Substitutions in a 71-residue minibinder against a Paracoccus TetR/AcrR family transcriptional regulator

The target is a TetR/AcrR family transcriptional regulator from Paracoccus; the chain shown may be one domain of it.

Target sequence: MISTAPQSGRPRRTDPDAALETAMKLFWAEGYDGASVARLSQAMGVPKASLYRDHGDKRGLFMAAIDRYARLRVPAVLRVLERPGPPAKVLEGFLLAVIDLGTADPRTPGCLVACVLAEAAGADLGLRQEFRRRLHQMDDAILTCLRRFPPGTLATAPEALAPVVAATARGLMTQARAGEKPIALQSVARTAAMLWCNDPSPSRE

Starting binder sequence: MDPFLTRRERERRRNARDRDEQESIDDIVEFAEAASSGGTMSPADAEALRARIRGMSIRERREYVRELEAA

Modelled complex:
Amino acid sequence: MISTAPQSGRPRRTDPDAALETAMKLFWAEGYDGASVARLSQAMGVPKASLYRDHGDKRGLFMAAIDRYARLRVPAVLRVLERPGPPAKVLEGFLLAVIDLGTADPRTPGCLVACVLAEAAGADLGLRQEFRRRLHQMDDAILTCLRRFPPGTLATAPEALAPVVAATARGLMTQARAGEKPIALQSVARTAAMLWCNDPSPSRE
Amino acid sequence: MDPFLTRRERERRRNARDRDEQESIDDIVEFAEAASSGGTMSPADAEALRARIRGMSIRERREYVRELEAA
């Protein structure tokens, strides 16, 4: 009788997409420093050689994880900025989408960029440059959105307001990282949107 | 700049990152040793290879490991 038993302990052929998703979630959950190459290799189900072949080193893998997050998670949030409607509804919707992203899975709280990359950037010039680049991309998207609204509908000029919106979104992600409940974060989003916009309600002015 | 990090805390984080980088380099040297028919490199040869790898970009390291796997 010829044995046809599968190789013991060997997973199915590794899906590179699923492996990168796993790496992204591990960095997100545990931070850059908390995710060792050994843990990444084990969680991804790939030998270290495959990790180095595909990504060069841990920093290269982290950069690929950041890119995946920006390609697959961030666009849904940014698309909200393109919705029609009054600025208060659009901006509240944007902050709610930020909150949803930061609280969707309690195992991965907050933002891979605003929280994890931010922390990792402290002593690494390449990661700091990547962090600045991702912040500018978000800031530019917000400014583009604000410039669509007619004069007088925002409490202040788009150029002055965009940084405030961006800082608030990042602050909500920090609070999500700390475990703050979605309902409390949503209250912040509603209040912020009301403060930033002149209300089109007939009962006001 | 993070106002909650002291200079000593920033230095500790850089040292952790240096250890991660060194681990990557050491792993690639180990793969190079496994790929050669000669077994373990001399300490001098291993250190020369580490220096070479340390100078590589992420892209260059990927290409190097691919070459090792193809050999």

Everything reported here, structures and outcomes alike, is computed by a model that scores the interface; nothing has been measured.

Model output for p.Arg10Trp/p.Arg17Glu/p.Arg62Tyr: impaired predicted binding to the target. In the starting design, which is the first working design, Arg10 on helix 1 has no steady contact. Arg17, on the same helix, forms a salt bridge with target Asp33 and a side-chain hydrogen bond to the backbone of Ala120. Arg62 on helix 3 lies against Arg53, Asp54 and His55 and hydrogen-bonds to the backbone of Asp54. The model settles on no reliable placement for the variant, so its new contacts are unknown. A likely factor is charge, since Glu17 would bring a negative group toward Asp33. The starting design remains the working design.

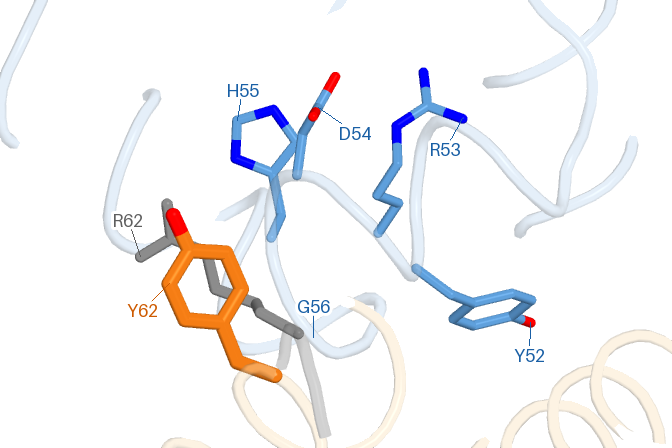
Close-up of p.Arg62Tyr, with the old side chain in gray, the new one in orange and target residues, including Arg53, Asp54 and His55, in blue. Here and below, any dashes link polar atoms that lie close in one sampled model; the text goes by what most predictions agree on, which may be fewer bonds.

Our calculations indicate that p.Ser24Gln/p.Ile58Pro/p.Val65Ala is neutral toward complex formation with the target. On helix 1, Ser24 rests on target Tyr52; Gln24 keeps that contact and adds a side-chain hydrogen bond to the backbone of Gly56. On helix 3, Ile58 gives up its packing on Gly60, and Pro58 only grazes Asp57. Val65 sits against Tyr52 and Arg53, whereas Ala65 reaches nothing steadily. The gains around helix 1 may offset the losses on helix 3. With no predicted advantage, these substitutions are not carried forward.

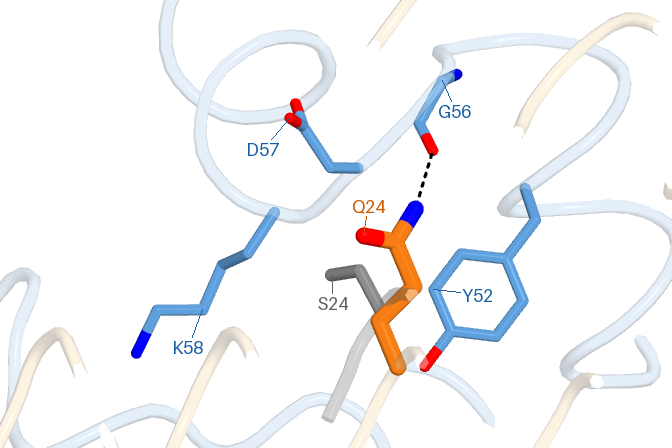
Close-up of p.Ser24Gln, with target residues Tyr52, Gly56, Asp57 and Lys58.

With p.Phe31Gln/p.Arg61Leu/p.Glu69Gln in place, the binder is predicted to bind the target less readily. Phe31 on helix 1 covers target Lys48, Ala49 and Tyr52. On helix 3, Arg61 pairs with Asp57 and Glu69 pairs with Arg53, both through salt bridges. The variant's placement is uncertain, so no replacement contacts can be read. Still, the set swaps an aromatic ring for a polar side chain and removes two charges that have opposite partners, which plausibly weakens the interface. The working design is unchanged.

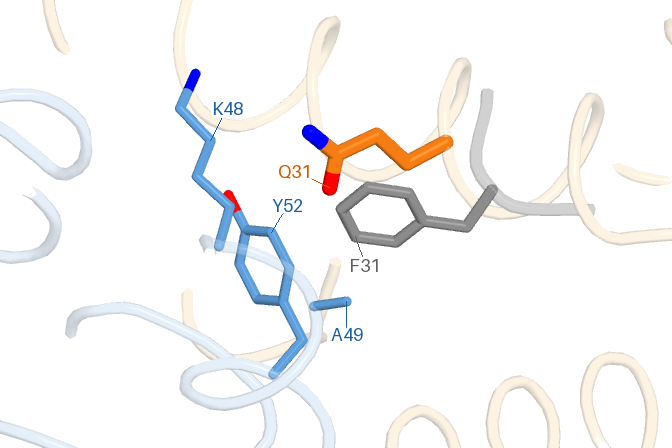
Close-up of p.Phe31Gln, the variant laid onto the earlier design's pose, with target residues Lys48, Ala49 and Tyr52.

p.Arg13His/p.Arg62Tyr/p.Glu69Arg makes predicted binding weaker. Arg13 on helix 1 forms a salt bridge with target Glu119, Arg62 on helix 3 hydrogen-bonds to the backbone of Asp54, and Glu69, farther along helix 3, pairs with Arg53. The model again offers no dependable arrangement for the new side chains. One probable contributor is Arg69, which would set a positive charge against the positive Arg53 where an attraction existed before. The three changes are tested together, so their shares cannot be separated, and none is kept.

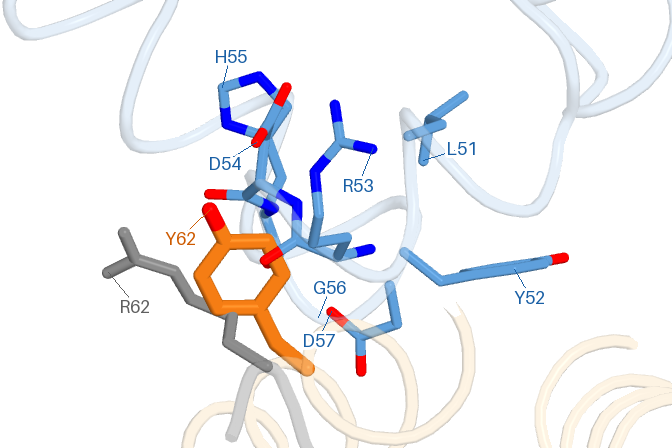
Close-up of p.Arg62Tyr, the variant laid onto the earlier design's pose, with target residues including Arg53, Asp54 and His55.

Model output for p.Glu23Arg/p.Ile28Arg/p.Val65Ile: impaired predicted binding to the target. Glu23 on helix 1 forms a salt bridge with target Lys48. Ile28, one turn or so along the same helix, and Val65 on helix 3 both lie against Tyr52. No trustworthy pose emerges for the variant. Charge offers a reasonable explanation in part, because Arg23 would face Lys48 with a like charge. The starting design still leads.

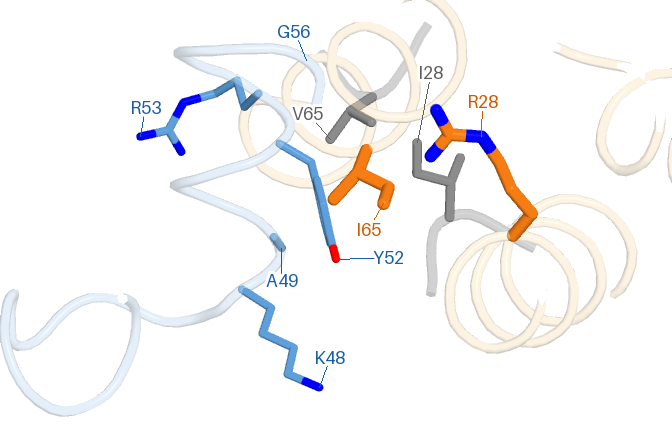
Close-up of p.Val65Ile and p.Ile28Arg, the variant laid onto the earlier design's pose, with target residues including Lys48, Tyr52 and Arg53.

Our calculations indicate that p.Arg14Met/p.Ile28Arg/p.Arg62Leu disfavors complex formation with the target. Arg14 on helix 1 has no steady contact to lose. Ile28 packs against target Tyr52, and Arg62 on helix 3 reaches Arg53, Asp54 and His55. The variant's contacts cannot be assigned with confidence. Leu62 cannot replace the hydrogen bond that the Arg62 side chain makes to the backbone of Asp54, which may account for some of the loss. The substitutions are set aside.

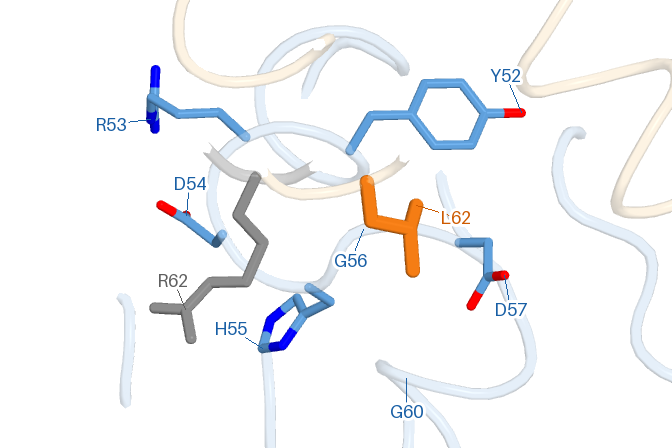
Close-up of p.Arg62Leu, the variant laid onto the earlier design's pose, with target residues including Arg53, Asp54 and His55.

With p.Ser24Glu/p.Asp26Glu/p.Glu69Phe in place, the binder is predicted to bind the target far more readily. Glu24 on helix 1 still rests on target Tyr52, although it now sits near the like-charged Asp57. Glu26 has no steady contact, as Asp26 had none. On helix 3, Phe69 gives up the salt bridge with Arg53 but packs across Ala49, Tyr52 and Arg53. The pose also shifts, and Glu23 gains a side-chain hydrogen bond to the backbone of Val37. The broader aromatic contact probably helps, but no single substitution is isolated. All three are carried forward in the new working design.

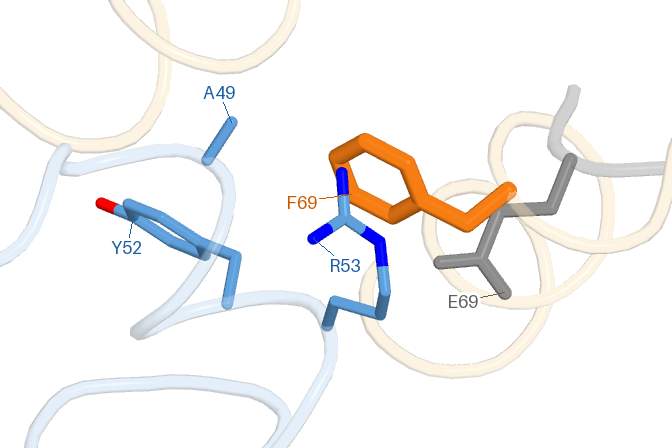
Close-up of p.Glu69Phe, the old binder laid onto the new pose, with target residues Ala49, Tyr52 and Arg53.

p.Glu24Arg/p.Ile58Val/p.Arg62Glu makes predicted binding weaker. In the working design, Arg62 on helix 3 now forms a salt bridge with target Asp57, and Ile58 on the same helix packs on Arg59. Glu62 instead places a negative charge beside Asp57, and Val58 loses steady contact. On helix 1, Arg24 touches Tyr52 and Asp57 only lightly, and the neighboring Glu23 loses its salt bridge with Lys48. The reversal of charge at position 62 is a likely cause, though not a proven one. The working design keeps Glu24, Ile58 and Arg62.

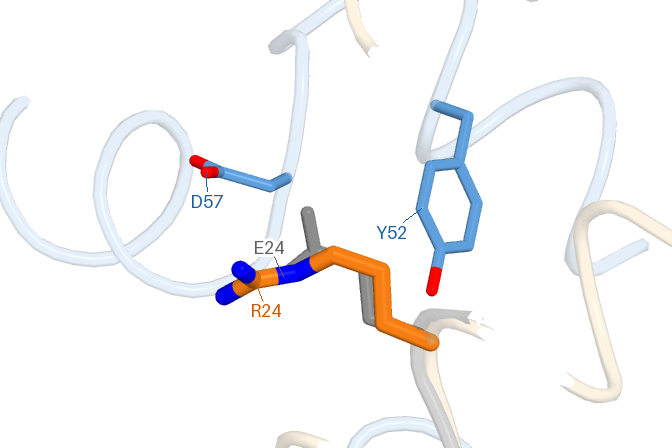
Close-up of p.Glu24Arg, with target residues Tyr52 and Asp57.

Model output for p.Arg13Val/p.Glu23Gln/p.Glu24Asp: strongly impaired predicted binding to the target. All three positions lie on helix 1. Arg13 pairs with target Glu119; Glu23 pairs with Lys48 and hydrogen-bonds through its side chain to the backbone of Val37 and Ala38; Glu24 rests on Tyr52. The variant has no well-defined pose. Val13 and Gln23 each remove a charge that has an opposite partner, a plausible reason for the drop. Asp24 keeps the charge on a shorter side chain, and its own effect is unresolved. None of the three is retained.

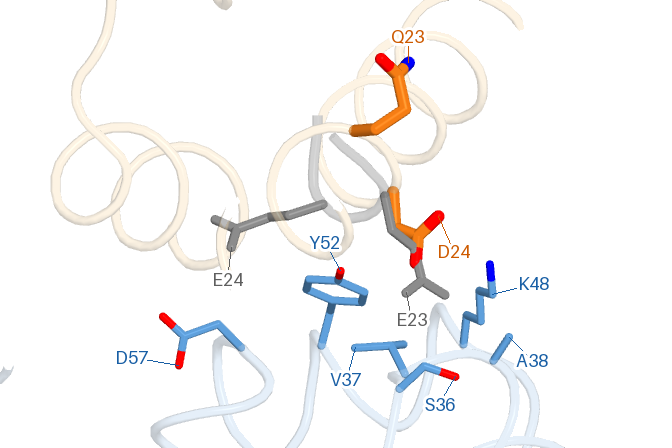
Close-up of p.Glu24Asp and p.Glu23Gln, the variant laid onto the earlier design's pose, with target residues including Val37, Ala38, Lys48 and Tyr52.

Our calculations indicate that p.Glu23Ile/p.Glu24Val/p.Val65Ile strongly disfavors complex formation with the target. The first two substitutions replace neighboring acids on helix 1 with hydrophobic side chains; the third enlarges a helix 3 side chain that packs on target Tyr52. The model does not place the variant reliably. Ile23 can supply neither the salt bridge to Lys48 nor the side-chain hydrogen bonds to the backbone of Val37 and Ala38, which probably matters here. The working design stands.

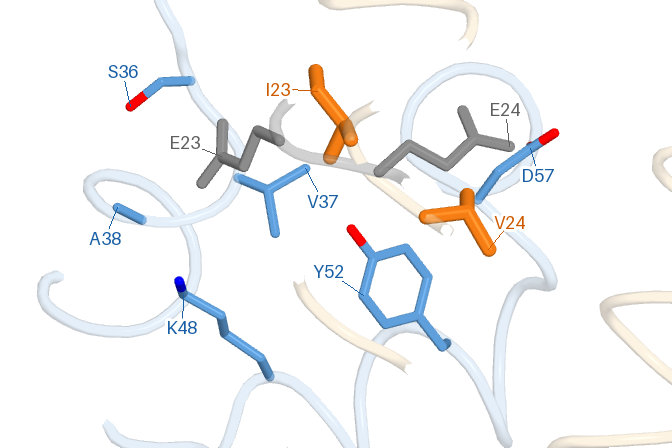
Close-up of p.Glu23Ile and p.Glu24Val, with target residues including Val37, Ala38, Lys48 and Tyr52.

With p.Glu24Gln/p.Phe31Leu/p.Ala46Lys in place, the binder is predicted to bind the target far less readily. On helix 1, Gln24 keeps its contact with target Tyr52 and hydrogen-bonds to the backbone of Gly56. Leu31 holds only Ala49, where Phe31 also covers Lys48 and Tyr52. Residue 46, on helix 2, has no steady contact before or after. The pose shifts, and Glu23 loses its contacts with Val37. The reduced packing at position 31 may contribute, but the shift blurs any assignment. The substitutions are dropped.

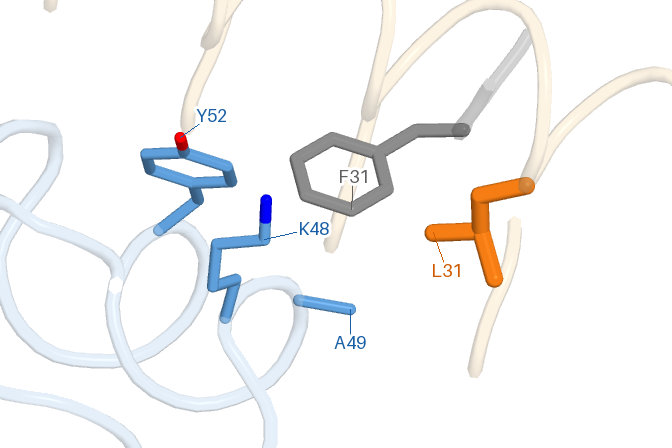
Close-up of p.Phe31Leu, with target residues Lys48, Ala49 and Tyr52.

p.Met1Ser/p.Val65Ile/p.Phe69Gln makes predicted binding much weaker. Residue 1, in a terminal loop, only brushes the target in either form. On helix 3, Ile65 still packs on target Tyr52, as Val65 does. Gln69 hydrogen-bonds to Arg53 but loses the packing of Phe69 on Ala49, Tyr52 and Arg53. Arg62 also leaves Asp57 and hydrogen-bonds to the backbone of Arg53 and Asp54. Loss of the aromatic surface at position 69 is the likeliest contributor. Phe69 stays.

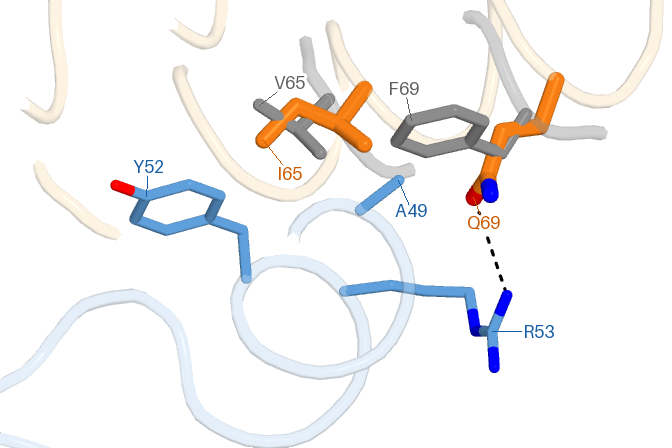
Close-up of p.Phe69Gln and p.Val65Ile, the old binder laid onto the new pose, with target residues Ala49, Tyr52 and Arg53.

Model output for p.Asp18Arg/p.Phe31Ile/p.Glu47Gln: improved predicted binding to the target. Residue 18 on helix 1 and residue 47 on helix 2 have no steady contact in either form. Ile31 on helix 1 still packs on target Ala49 and Tyr52, giving up only the contact of Phe31 with Lys48. Glu9 now lies near the like-charged Glu119, which would not be expected to help. The contacts therefore do not explain the gain, beyond suggesting that a branched hydrophobic side chain is tolerated at position 31. Arg18, Ile31 and Gln47 join the working design.

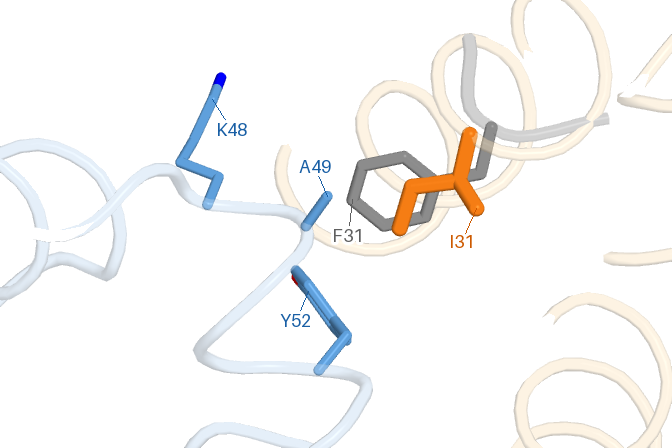
Close-up of p.Phe31Ile, with target residues Lys48, Ala49 and Tyr52.

Our calculations indicate that p.Asp20Lys/p.Ile58Asp/p.Arg62Leu strongly disfavors complex formation with the target. Asp20 on helix 1 pairs with target Lys58 while lying near the like-charged Asp33; Lys20 pairs with Asp33 instead. On helix 3, Asp58 barely reaches Arg59, and Leu62 packs on Gly56 and Asp57 without the salt bridge that Arg62 provides. The pose shifts, and Arg13 loses its salt bridge with Glu119. Fewer charge pairs in total may explain the fall. The working design is unaltered.

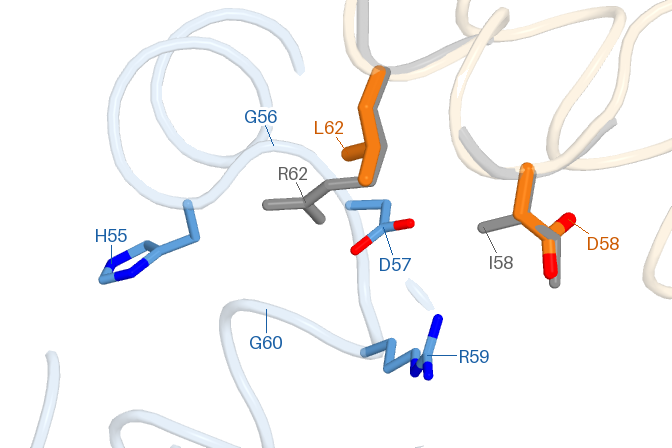
Close-up of p.Arg62Leu and p.Ile58Asp, with target residues including Gly56, Asp57 and Arg59.

With p.Met1Ser/p.Glu23Val/p.Val65Trp in place, the binder is predicted to bind the target far less readily. Ser1 merely grazes target Gly122. On helix 1, Val23 has no steady contact, whereas Glu23 packs on Val37 and hydrogen-bonds to the backbone of Val37 and Ala38. On helix 3, Trp65 still packs on Tyr52, but Phe69 loses that residue and Arg62 loses Asp57. A nonpolar side chain cannot replace the hydrogen bonds of Glu23, and this probably costs binding. Glu23 and Val65 remain.

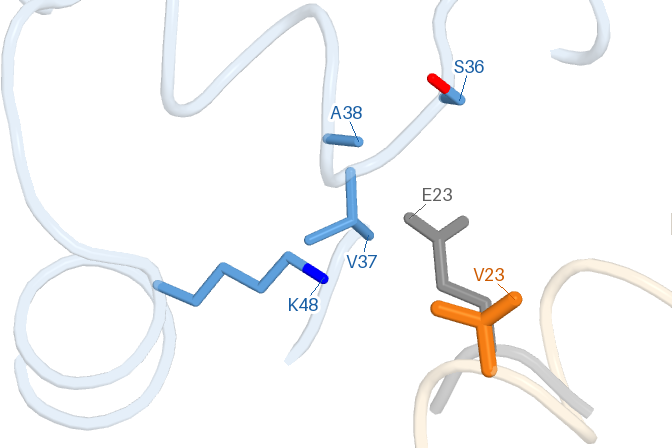
Close-up of p.Glu23Val, with target residues Ser36, Val37, Ala38 and Lys48.

p.Met1Leu/p.Arg13Ser/p.Glu21Asp makes predicted binding no different. Residues 1 and 21 make no steady contact before or after. Ser13, on helix 1, gives up the salt bridge with target Glu119 and hydrogen-bonds to Asp33. Elsewhere, Glu24 gains a salt bridge with Arg59, and Glu9 no longer lies near Glu119. These changes may compensate for the lost charge pair. With nothing gained overall, the working design retains Arg13.

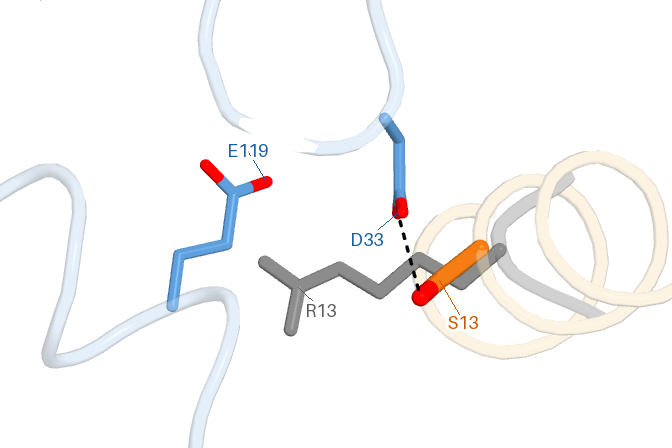
Close-up of p.Arg13Ser, with target residues Asp33 and Glu119.

Model output for p.Glu9Asp/p.Asp20Lys/p.Ala34Arg: strongly impaired predicted binding to the target. All three positions are on helix 1. Asp9 moves clear of the like-charged target Glu119, and residue 34 has no steady contact in either form. Lys20 pairs with Asp33 but now lies near Lys58, a like charge where Asp20 has a partner. The pose shifts, and both the Arg13 salt bridge with Glu119 and the hydrogen bond from Glu23 to the Val37 backbone disappear. The new repulsion at Lys58 may play a part. The substitutions are rejected.

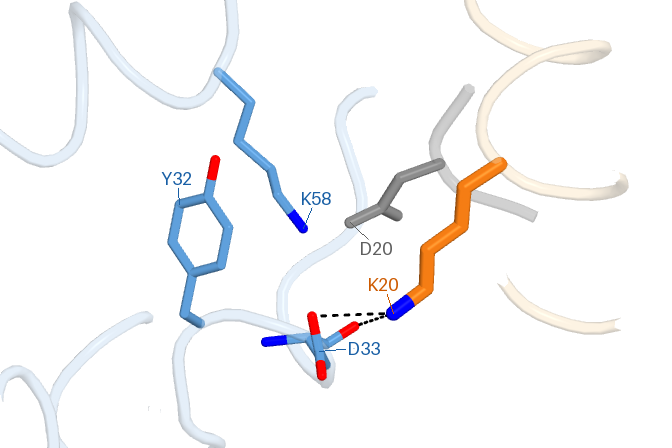
Close-up of p.Asp20Lys, with target residues Tyr32, Asp33 and Lys58.

The best design overall is therefore the one carrying p.Asp18Arg/p.Ser24Glu/p.Asp26Glu/p.Phe31Ile/p.Glu47Gln/p.Glu69Phe, and it is predicted to bind far better than the starting design.

Final binder sequence: MDPFLTRRERERRRNARRRDEQEEIEDIVEIAEAASSGGTMSPADAQALRARIRGMSIRERREYVRELFAA

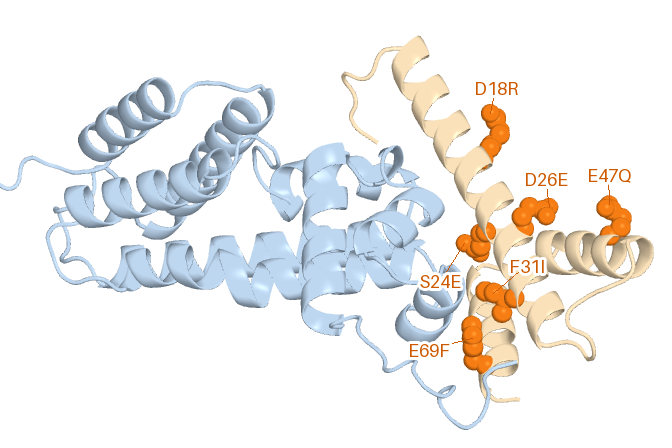
The whole final complex, with the target in pale blue, the binder in pale orange and the side chains that differ from the start shown as orange spheres.

The predictions favor a binder that presents two helices to this target, with a hydrophobic center and charged side chains around it. The center is target Tyr52 with Ala49. Phe69 suits it, and polar or charged side chains at position 69 appear only in weaker or superseded designs. Position 31 favors a hydrophobic side chain that keeps both Ala49 and Tyr52, as Ile31 does; Gln31 and Leu31 both occur in weaker sets. Val65 also serves the center. Ala65 occurs in a neutral set, while Ile65 and Trp65 occur only in weaker ones, so extra bulk there has no support.

Around this center, the predictions favor Glu23, which reaches the backbone of Val37 and Ala38; Arg, Gln, Ile and Val all accompany losses there. They also favor Asp20 facing Lys58, and Arg62 facing Asp57, where Tyr, Leu and Glu all fall in weaker sets. Arg13 can pair with Glu119 but looks less critical, since Ser13 occurs in a neutral set. Glu24 is favored even though it lies near Asp57, and the contacts do not show why.

The main things to avoid are like charges placed against Asp57, Lys58 or Lys48, and nonpolar replacements for side chains that hold a salt bridge or a backbone hydrogen bond. Because the substitutions are always tested in groups, each of these preferences is an inference about a position, not an isolated effect.